Reshaping a minibinder for the molybdopterin synthase sulfur carrier subunit

A phenylalanine just ahead of the two C-terminal glycines was the most distinctive residue of the site on the target, the molybdopterin synthase sulfur carrier subunit. All structures and binding effects described here came from computation, not measurement.

Target sequence: MPDQPAGIEVTVRYFAAARAAAGIECETVGLRPDATVAELVDTLAGRSTRLATVLGRCSYLRDGIAVRNDATALSTGDTVDVLPPFAGG

Starting binder, 66 residues: QESREAMIQRLRRALREQGLGEFFGSYLPRFSISNLERMARIFETSKSKAELIDKFYDVYEEVLAQ

Here is the predicted structure of the unmutated complex.
């Protein structure tokens, strides 16, 4: 349906290895209403195998708060920070 | 003159206030005084949370590299 209401728009910020894999520092992503963090991550993972691999190891913040349950719903204006594990270790 | 342990605790509190304590805070006991001071300066000088996180990754990856 070409004139669906606009869904939600969230800002994704990539850091470290996730930024390298994504090729950009941040972006705005459109999603269906009530999309979850899991759904956002699936959308991002579909862009490339390199990004998908990194995302599987990342932690996420939503509006600065650690995401413990990726079924958490998102809202327009949310910022999701993509935090890969540290190299080495 | 602030002790190393006091600086670690102050930095953990500051990280927690930014929502970053669980991700970044556990590694601070492995940092030298000099690197703890770098962390403190990042909190004092950064203009945004994105900038904080970027600069923290620079320090952490340097400290944790062999």
């Amino acid at each position: 349906m070409p004139d669906q209401p606009a869904g939600i728009e969230v800002t994704v910020r990539y850091f470290a290895a996730a930024r390298a894999a994504a090729g950009i520092e941040c972006e705005t992503v459109g999603l269906r209403p009530d999309a979850t963090v899991a759904e956002l991550v699936d959308t991002l993972a579909g862009r490339s195998t390199r990004l998908a691999t990194v995302l599987g190891r990342c932690s996420y913040l939503r509006d600065g708060i650690a995401v413990r349950n990726d079924a958490t719903a998102l809202s327009t204006g949310d910022t999701v920070d993509v935090l890969p594990p540290f190299a080495g270790g | 003159q602030e002790s190393r342990e006091a600086m670690i605790q102050r930095l953990r509190r500051a990280l927690r206030e930014q929502g970053l304590g669980e991700f970044f805070g556990s590694y601070l006991p492995r940092f030298s005084i000099s690197n703890l001071e770098r962390m403190a300066r990042i909190f004092e000088t950064s203009k945004s949370k994105a900038e904080l996180i970027d600069k923290f990754y620079d320090v952490y990856e340097e400290v944790l590299a062999q």

Residues below belong to the binder unless marked as the target's. At the start, Phe23, Phe24 and Tyr27 of helix 2 joined Tyr57, Tyr60 and Leu64 of helix 4 around target Phe86. Ile53, Asp54 and Tyr57 lay against target Phe15, while Glu22 and Asp54 formed salt bridges with target Arg68 and Arg19, respectively.

The first candidate, Q18M+E22G+F24M+Y60R, was predicted to be strongly unfavorable. It could not be placed reliably on the target. Glycine cannot pair with target Arg68, and two aromatic neighbors of target Phe86 were gone, one replaced by a charge, so several causes were plausible.

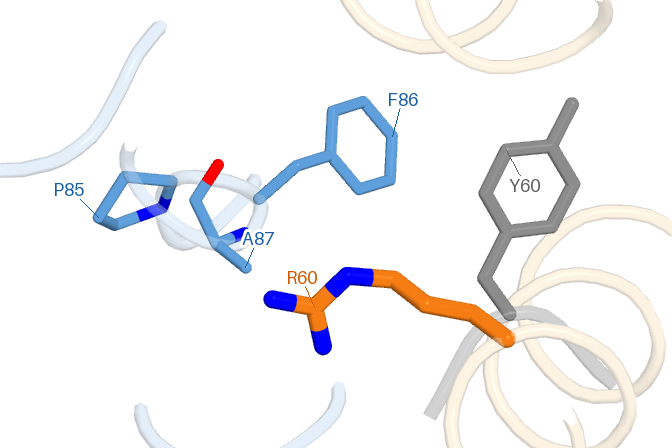
Y60R beside target Pro85, Phe86 and Ala87, with the old side chain gray, the new one orange and target residues blue. Only one of the repeated predictions is pictured each time, with dashes for its possible hydrogen bonds; the discussion ignores those that don't recur across predictions.

Between the starting design and F23H+Y27S+Y57F+Y60F, the better predicted binder was the candidate. His23 kept a ring against target Leu83 and Phe86 while adding hydrogen bonds to target Ser59 and the backbone of target Pro84, which probably suited this partly polar spot. Phe57 and Phe60 preserved their packing, although position 57 lost its hydrogen bond to target Pro84 and Ser27 let go of target Phe86. All four substitutions were carried forward.

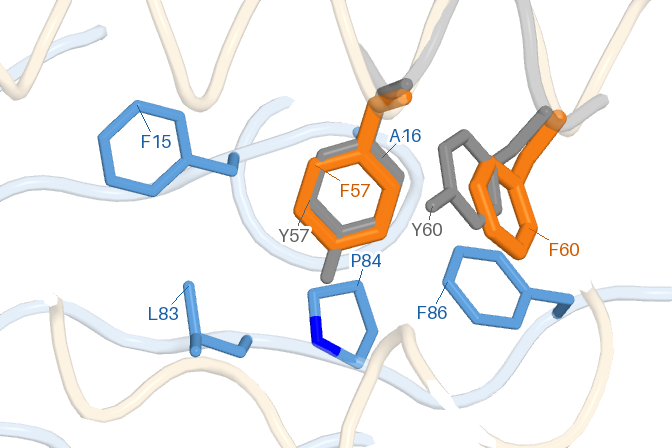
Y57F and Y60F with target Phe15, Ala16, Leu83, Pro84 and Phe86.

In silico, I53K+F57V+F60D was expected to lower affinity sharply. No dependable complex emerged. These helix 4 substitutions put charges where nonpolar side chains had met target Phe15 and Phe86, and shrank the ring lying between them, likely spoiling the hydrophobic face.

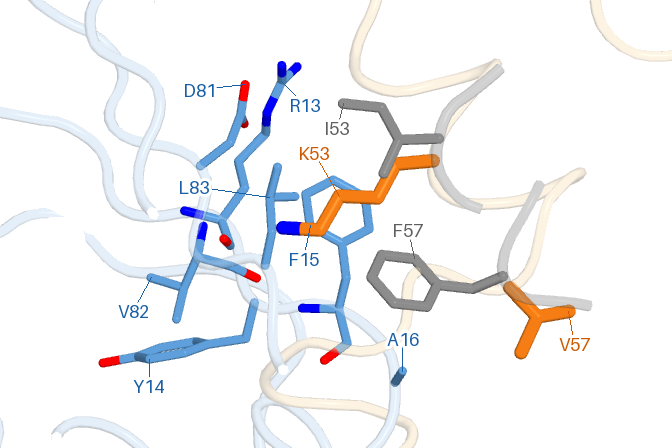
F57V and I53K, overlaid on the earlier pose, near target Phe15, Ala16 and Leu83.

S26G+K55R+L64F had a favorable computed effect and was kept. On helix 4, Phe64 held leucine's contact with target Phe86 and also reached target Gly88, suggesting that a broad ring covered the tail better. Phe57 meanwhile lost touch with target Phe86. Positions 26 and 55 made no lasting contact before or after, though indirect contributions remained possible.

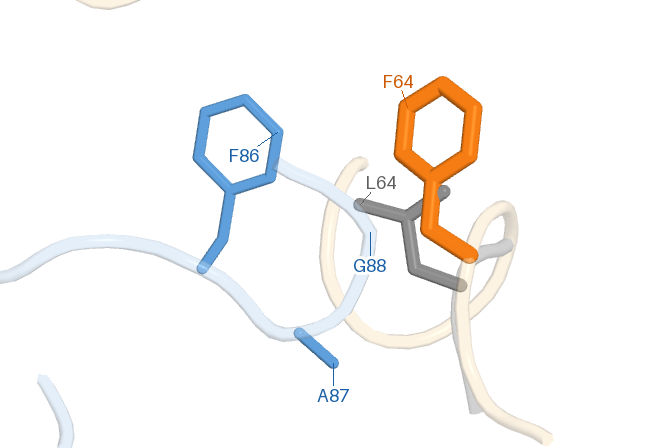
L64F beside target Phe86, Ala87 and Gly88.

Set against L20Q+R30K+A50W, the best design so far was much the better predicted binder. The candidate's placement was uncertain. Ala50 had sat against target Arg13 and Phe15, where tryptophan may have lacked room. Leu20's light contact with target Leu61 and Leu83 was also at stake, as was Arg30's hydrogen bond to the backbone of target Gly88.

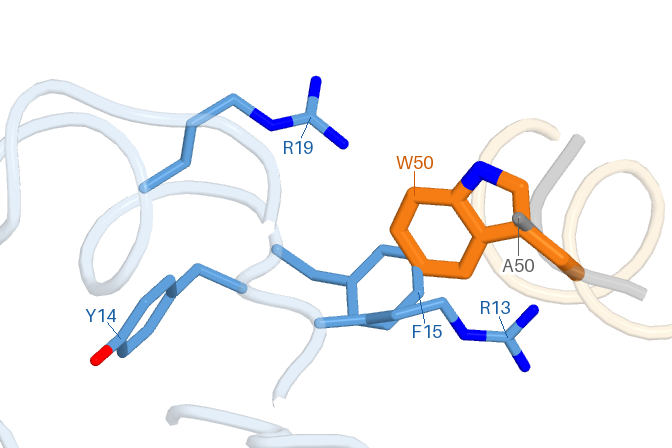
A50W, overlaid on the earlier pose, near target Arg13, Phe15 and Arg19.

Modelling indicated that E22R+S27M+F60R+E61L would greatly reduce affinity, and it gave no trustworthy arrangement. Arginine at 22 would face target Arg68 with a like charge. The other substitutions all altered neighbors of target Phe86, including another exchange of the ring at 60 for a charge.

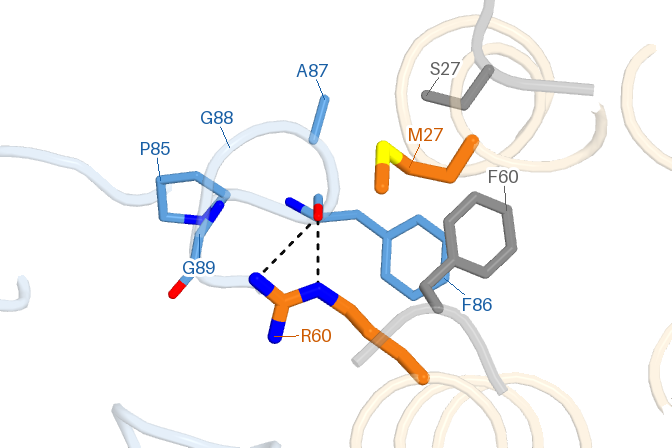
F60R and S27M along the target tail from Pro85 to Gly89.

The predicted effect of Q18S+E22A+F57V+F60Y was very unfavorable, with no clear binding mode. Alanine removed the acid that paired with target Arg68, and valine was probably too short to span target Phe15, Ala16, Leu83 and Pro84 as Phe57 had. Tyr60, tolerated in the starting design, was a weaker suspect.

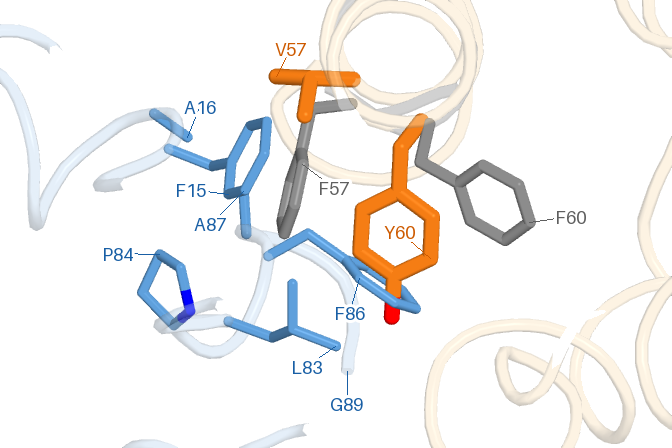
F57V and F60Y, overlaid on the earlier pose, with target Phe15, Leu83, Pro84 and Phe86.

Of Q18V+E22L+S27N+A50T and the best design so far, the latter was expected to bind far better. The candidate found no convincing fit. Again the partner of target Arg68 was missing, and branched Thr50 may have crowded target Arg13 and Phe15.

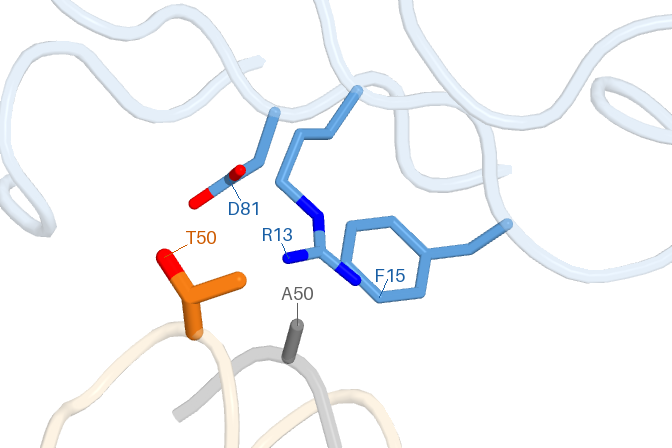
A50T near target Arg13, Phe15 and Asp81.

By computation, R4K+H23V+K49S+F57Y left affinity about unchanged, and it was not adopted. Val23 still touched target Leu83 but lost histidine's hydrogen bonds, while the Glu22 salt bridge and Phe24's contact with target Phe86 also disappeared. Perhaps in compensation, Tyr57 bonded to the backbone of target Pro84, and position 49 traded its bond to the backbone of target Gly64 for one to target Arg13. Position 4 stayed off the interface.

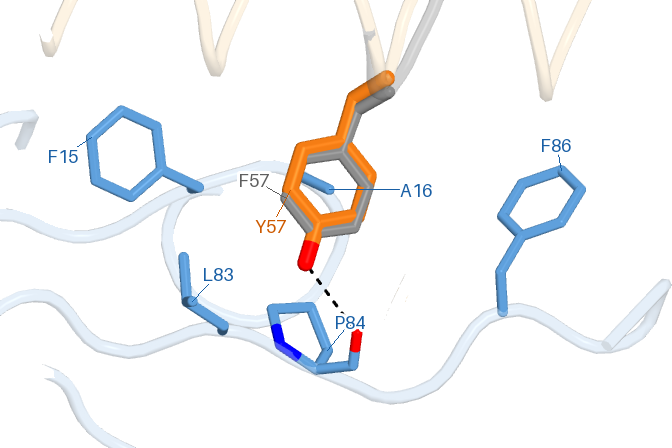
F57Y among target Phe15, Ala16, Leu83, Pro84 and Phe86.

E22D+S46A+K49S was favorable in the prediction and became the best design so far. The shorter Asp22 retained the salt bridge to target Arg68, and Ser49 again bonded to target Arg13 in place of target Gly64. That glycine now formed a backbone-to-backbone hydrogen bond with binder Gly19, hinting at a closer fit of the loop, although Ile53 lost a contact with target Leu83. Position 46 had no stable partner.

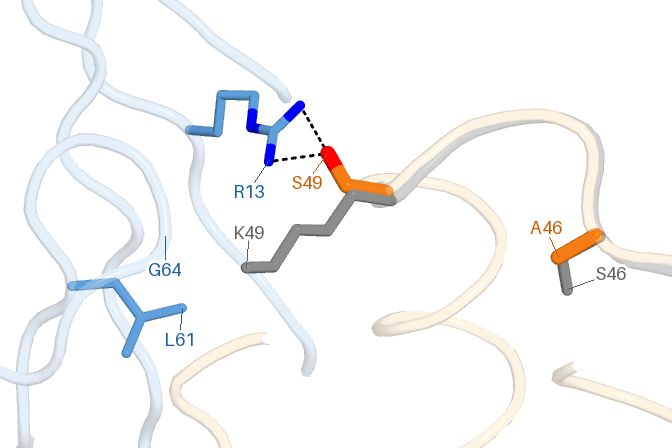
K49S and S46A with target Arg13, Leu61 and Gly64.

Compared with D22N+A50V+F57Y+E61V, the best design so far was by far the stronger modelled binder. Asn22 reduced the salt bridge to a hydrogen bond, Val61 only grazed target Phe86 where glutamate had rested against it, and Arg30 and Phe64 both released target Gly88. These losses apparently outweighed Val50's added contact with target Arg13 and Tyr57's renewed interactions with target Pro84 and Phe86.

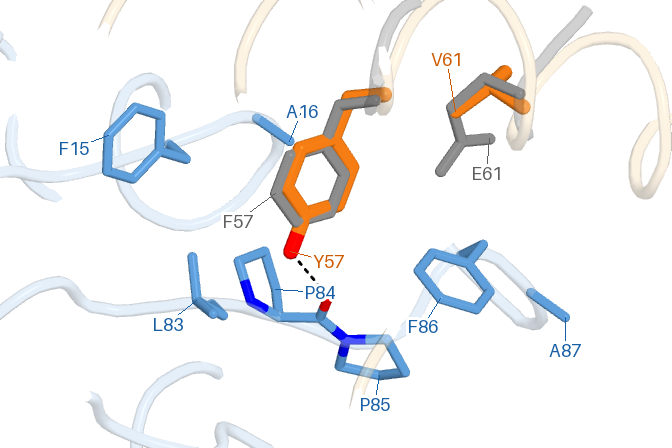
F57Y and E61V with target Phe15, Leu83, Pro84 and Phe86.

In silico, G19W+F24R+F57M+F64Y lowered affinity steeply and left the complex unresolved. Tryptophan may have distorted the loop where Gly19 bonded to target Gly64. Arg24 and Met57 also removed rings from beside target Phe86 and Phe15, and any effect of Tyr64 could not be separated.

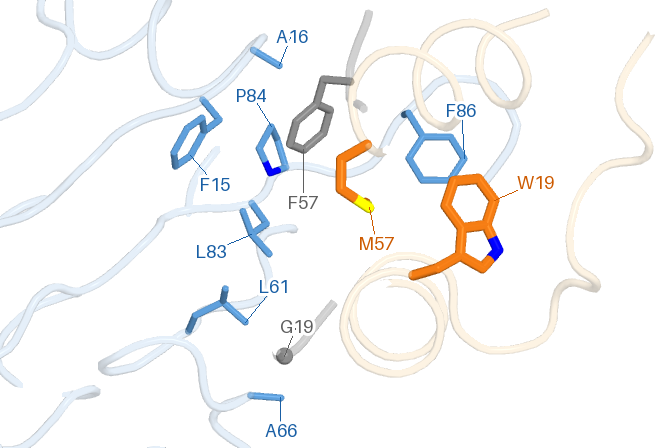
F57M and G19W, overlaid on the earlier pose, with target Phe15, Leu61, Ala66 and Leu83.

S27A+R30K+M39V was computed to be favorable and was carried forward. Ala27 touched target Phe86 as serine had by then, and a methyl group may suit that ring better than a hydroxyl. Yet Lys30 lost arginine's bond to target Gly88, and position 39 lay off the interface, so the contacts did not clearly explain the gain.

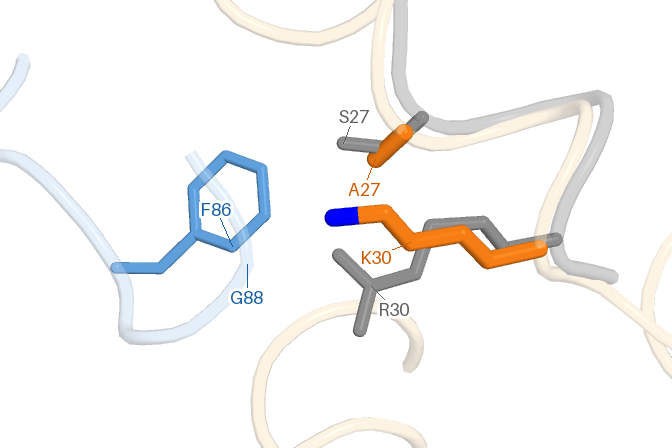
S27A and R30K beside target Phe86 and Gly88.

Between the best design so far and R16E+Q18N+F31M+F56L, the prediction favored the candidate, which was kept. Asn18 brushed target Leu61 and Gly64 just as glutamine had, and the other three positions made no persistent contact. Lys30 gained a hydrogen bond to the backbone of target Gly88, so an adjustment within the binder may have helped.

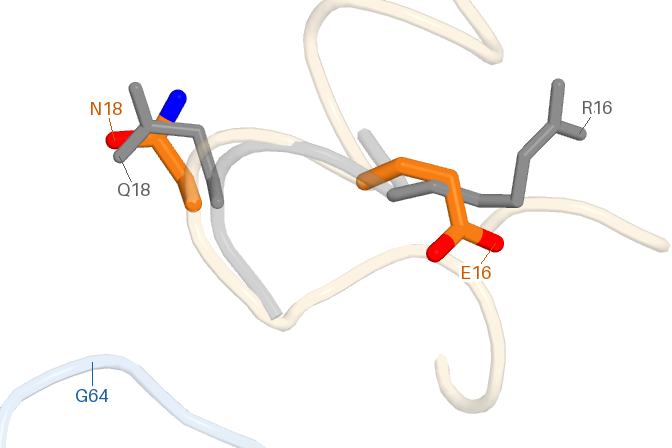
Q18N and R16E with target Gly64.

Q1P+R4K+R12L+I33M was not expected to alter affinity appreciably and was set aside. None of these positions engaged the target before or after, consistent with the neutral result.

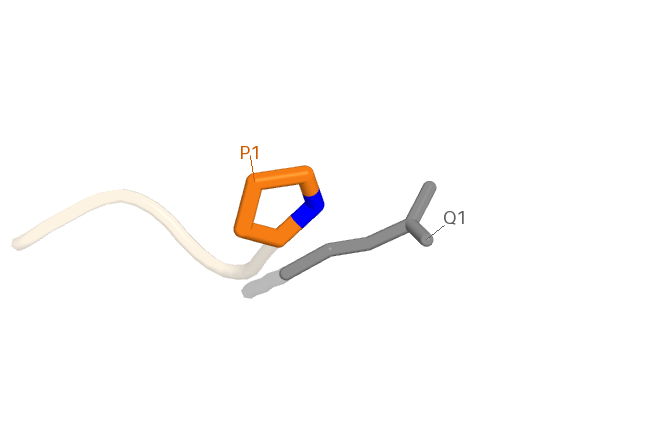
Q1P, with no target residue near enough to be drawn.

N18S+S49L+A50L+F57W had a strongly unfavorable predicted effect, and its position on the target was undetermined. Leu49 could not reproduce serine's hydrogen bond to target Arg13, while Leu50 and Trp57 added bulk near target Phe15, possibly more than that surface could accept.

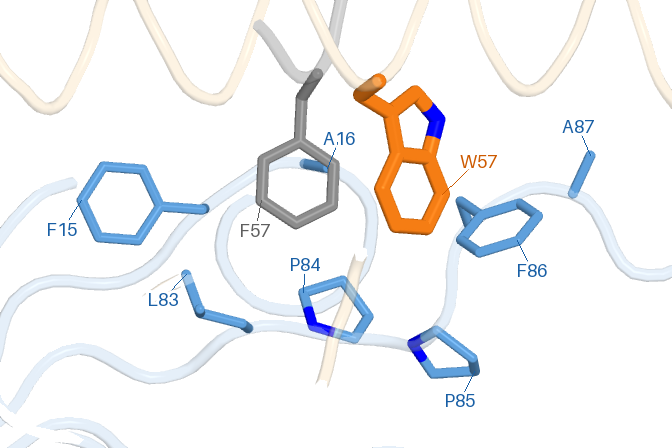
F57W among target Phe15, Ala16, Leu83, Pro84 and Phe86.

Against F24V+I53M+D54Q+F64T, the best design so far remained much the better computed binder. No reliable complex was obtained. Val24 and Thr64 took rings away from target Phe86, Gln54 lacked the charge that paired with target Arg19, and Met53 changed a neighbor of target Phe15. Any of these could have contributed.

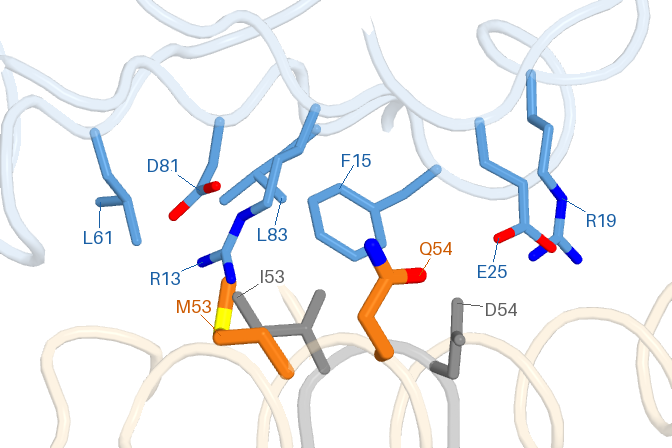
I53M and D54Q near target Arg13, Phe15, Arg19 and Leu83.

The best design overall was the one completed by R16E+Q18N+F31M+F56L. It had a confidently modelled interface and was predicted to bind far better than the starting design.

Final sequence: QESREAMIQRLRRALEENGLGDHFGGALPKMSISNLERVARIFETAKSSAELIDRLFDVFEEVFAQ

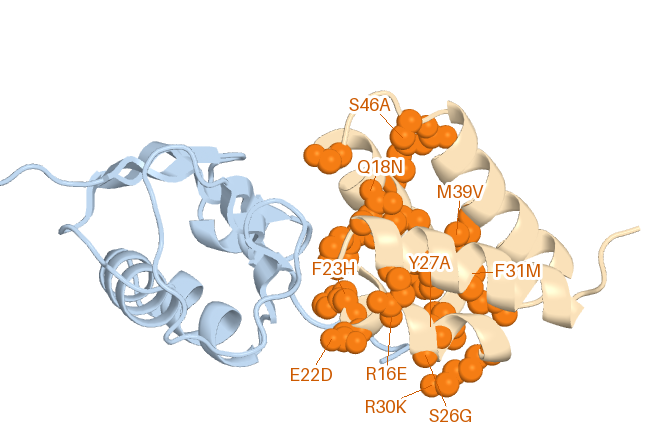
The final complex, with the target pale blue, the binder pale orange and side chains that differ from the start as orange spheres.

Because substitutions always came in groups, preferences at single positions remained inferences. The predictions favored a largely nonpolar enclosure for target Phe86, built from phenylalanines at 24, 60 and 64 and a small residue at 27, with Phe64 extending to target Ala87 and Gly88. For target Phe15 they favored Ile53 and a ring at 57 that also covered target Ala16, Leu83 and Pro84. Phenylalanine served there, while tyrosine gave mixed results.

Around this core, the favored polar groups were acids at 22 and 54 for target Arg68 and Arg19, His23 for target Ser59 and Pro84, and Ser49 for target Arg13. Gly19 and a basic residue at 30 bonded to the target backbone at Gly64 and Gly88. The predictions disfavored candidates that removed either acid, put a charge at 24, 53 or 60, enlarged Ala50, or replaced the ring at 57 with valine, methionine or tryptophan.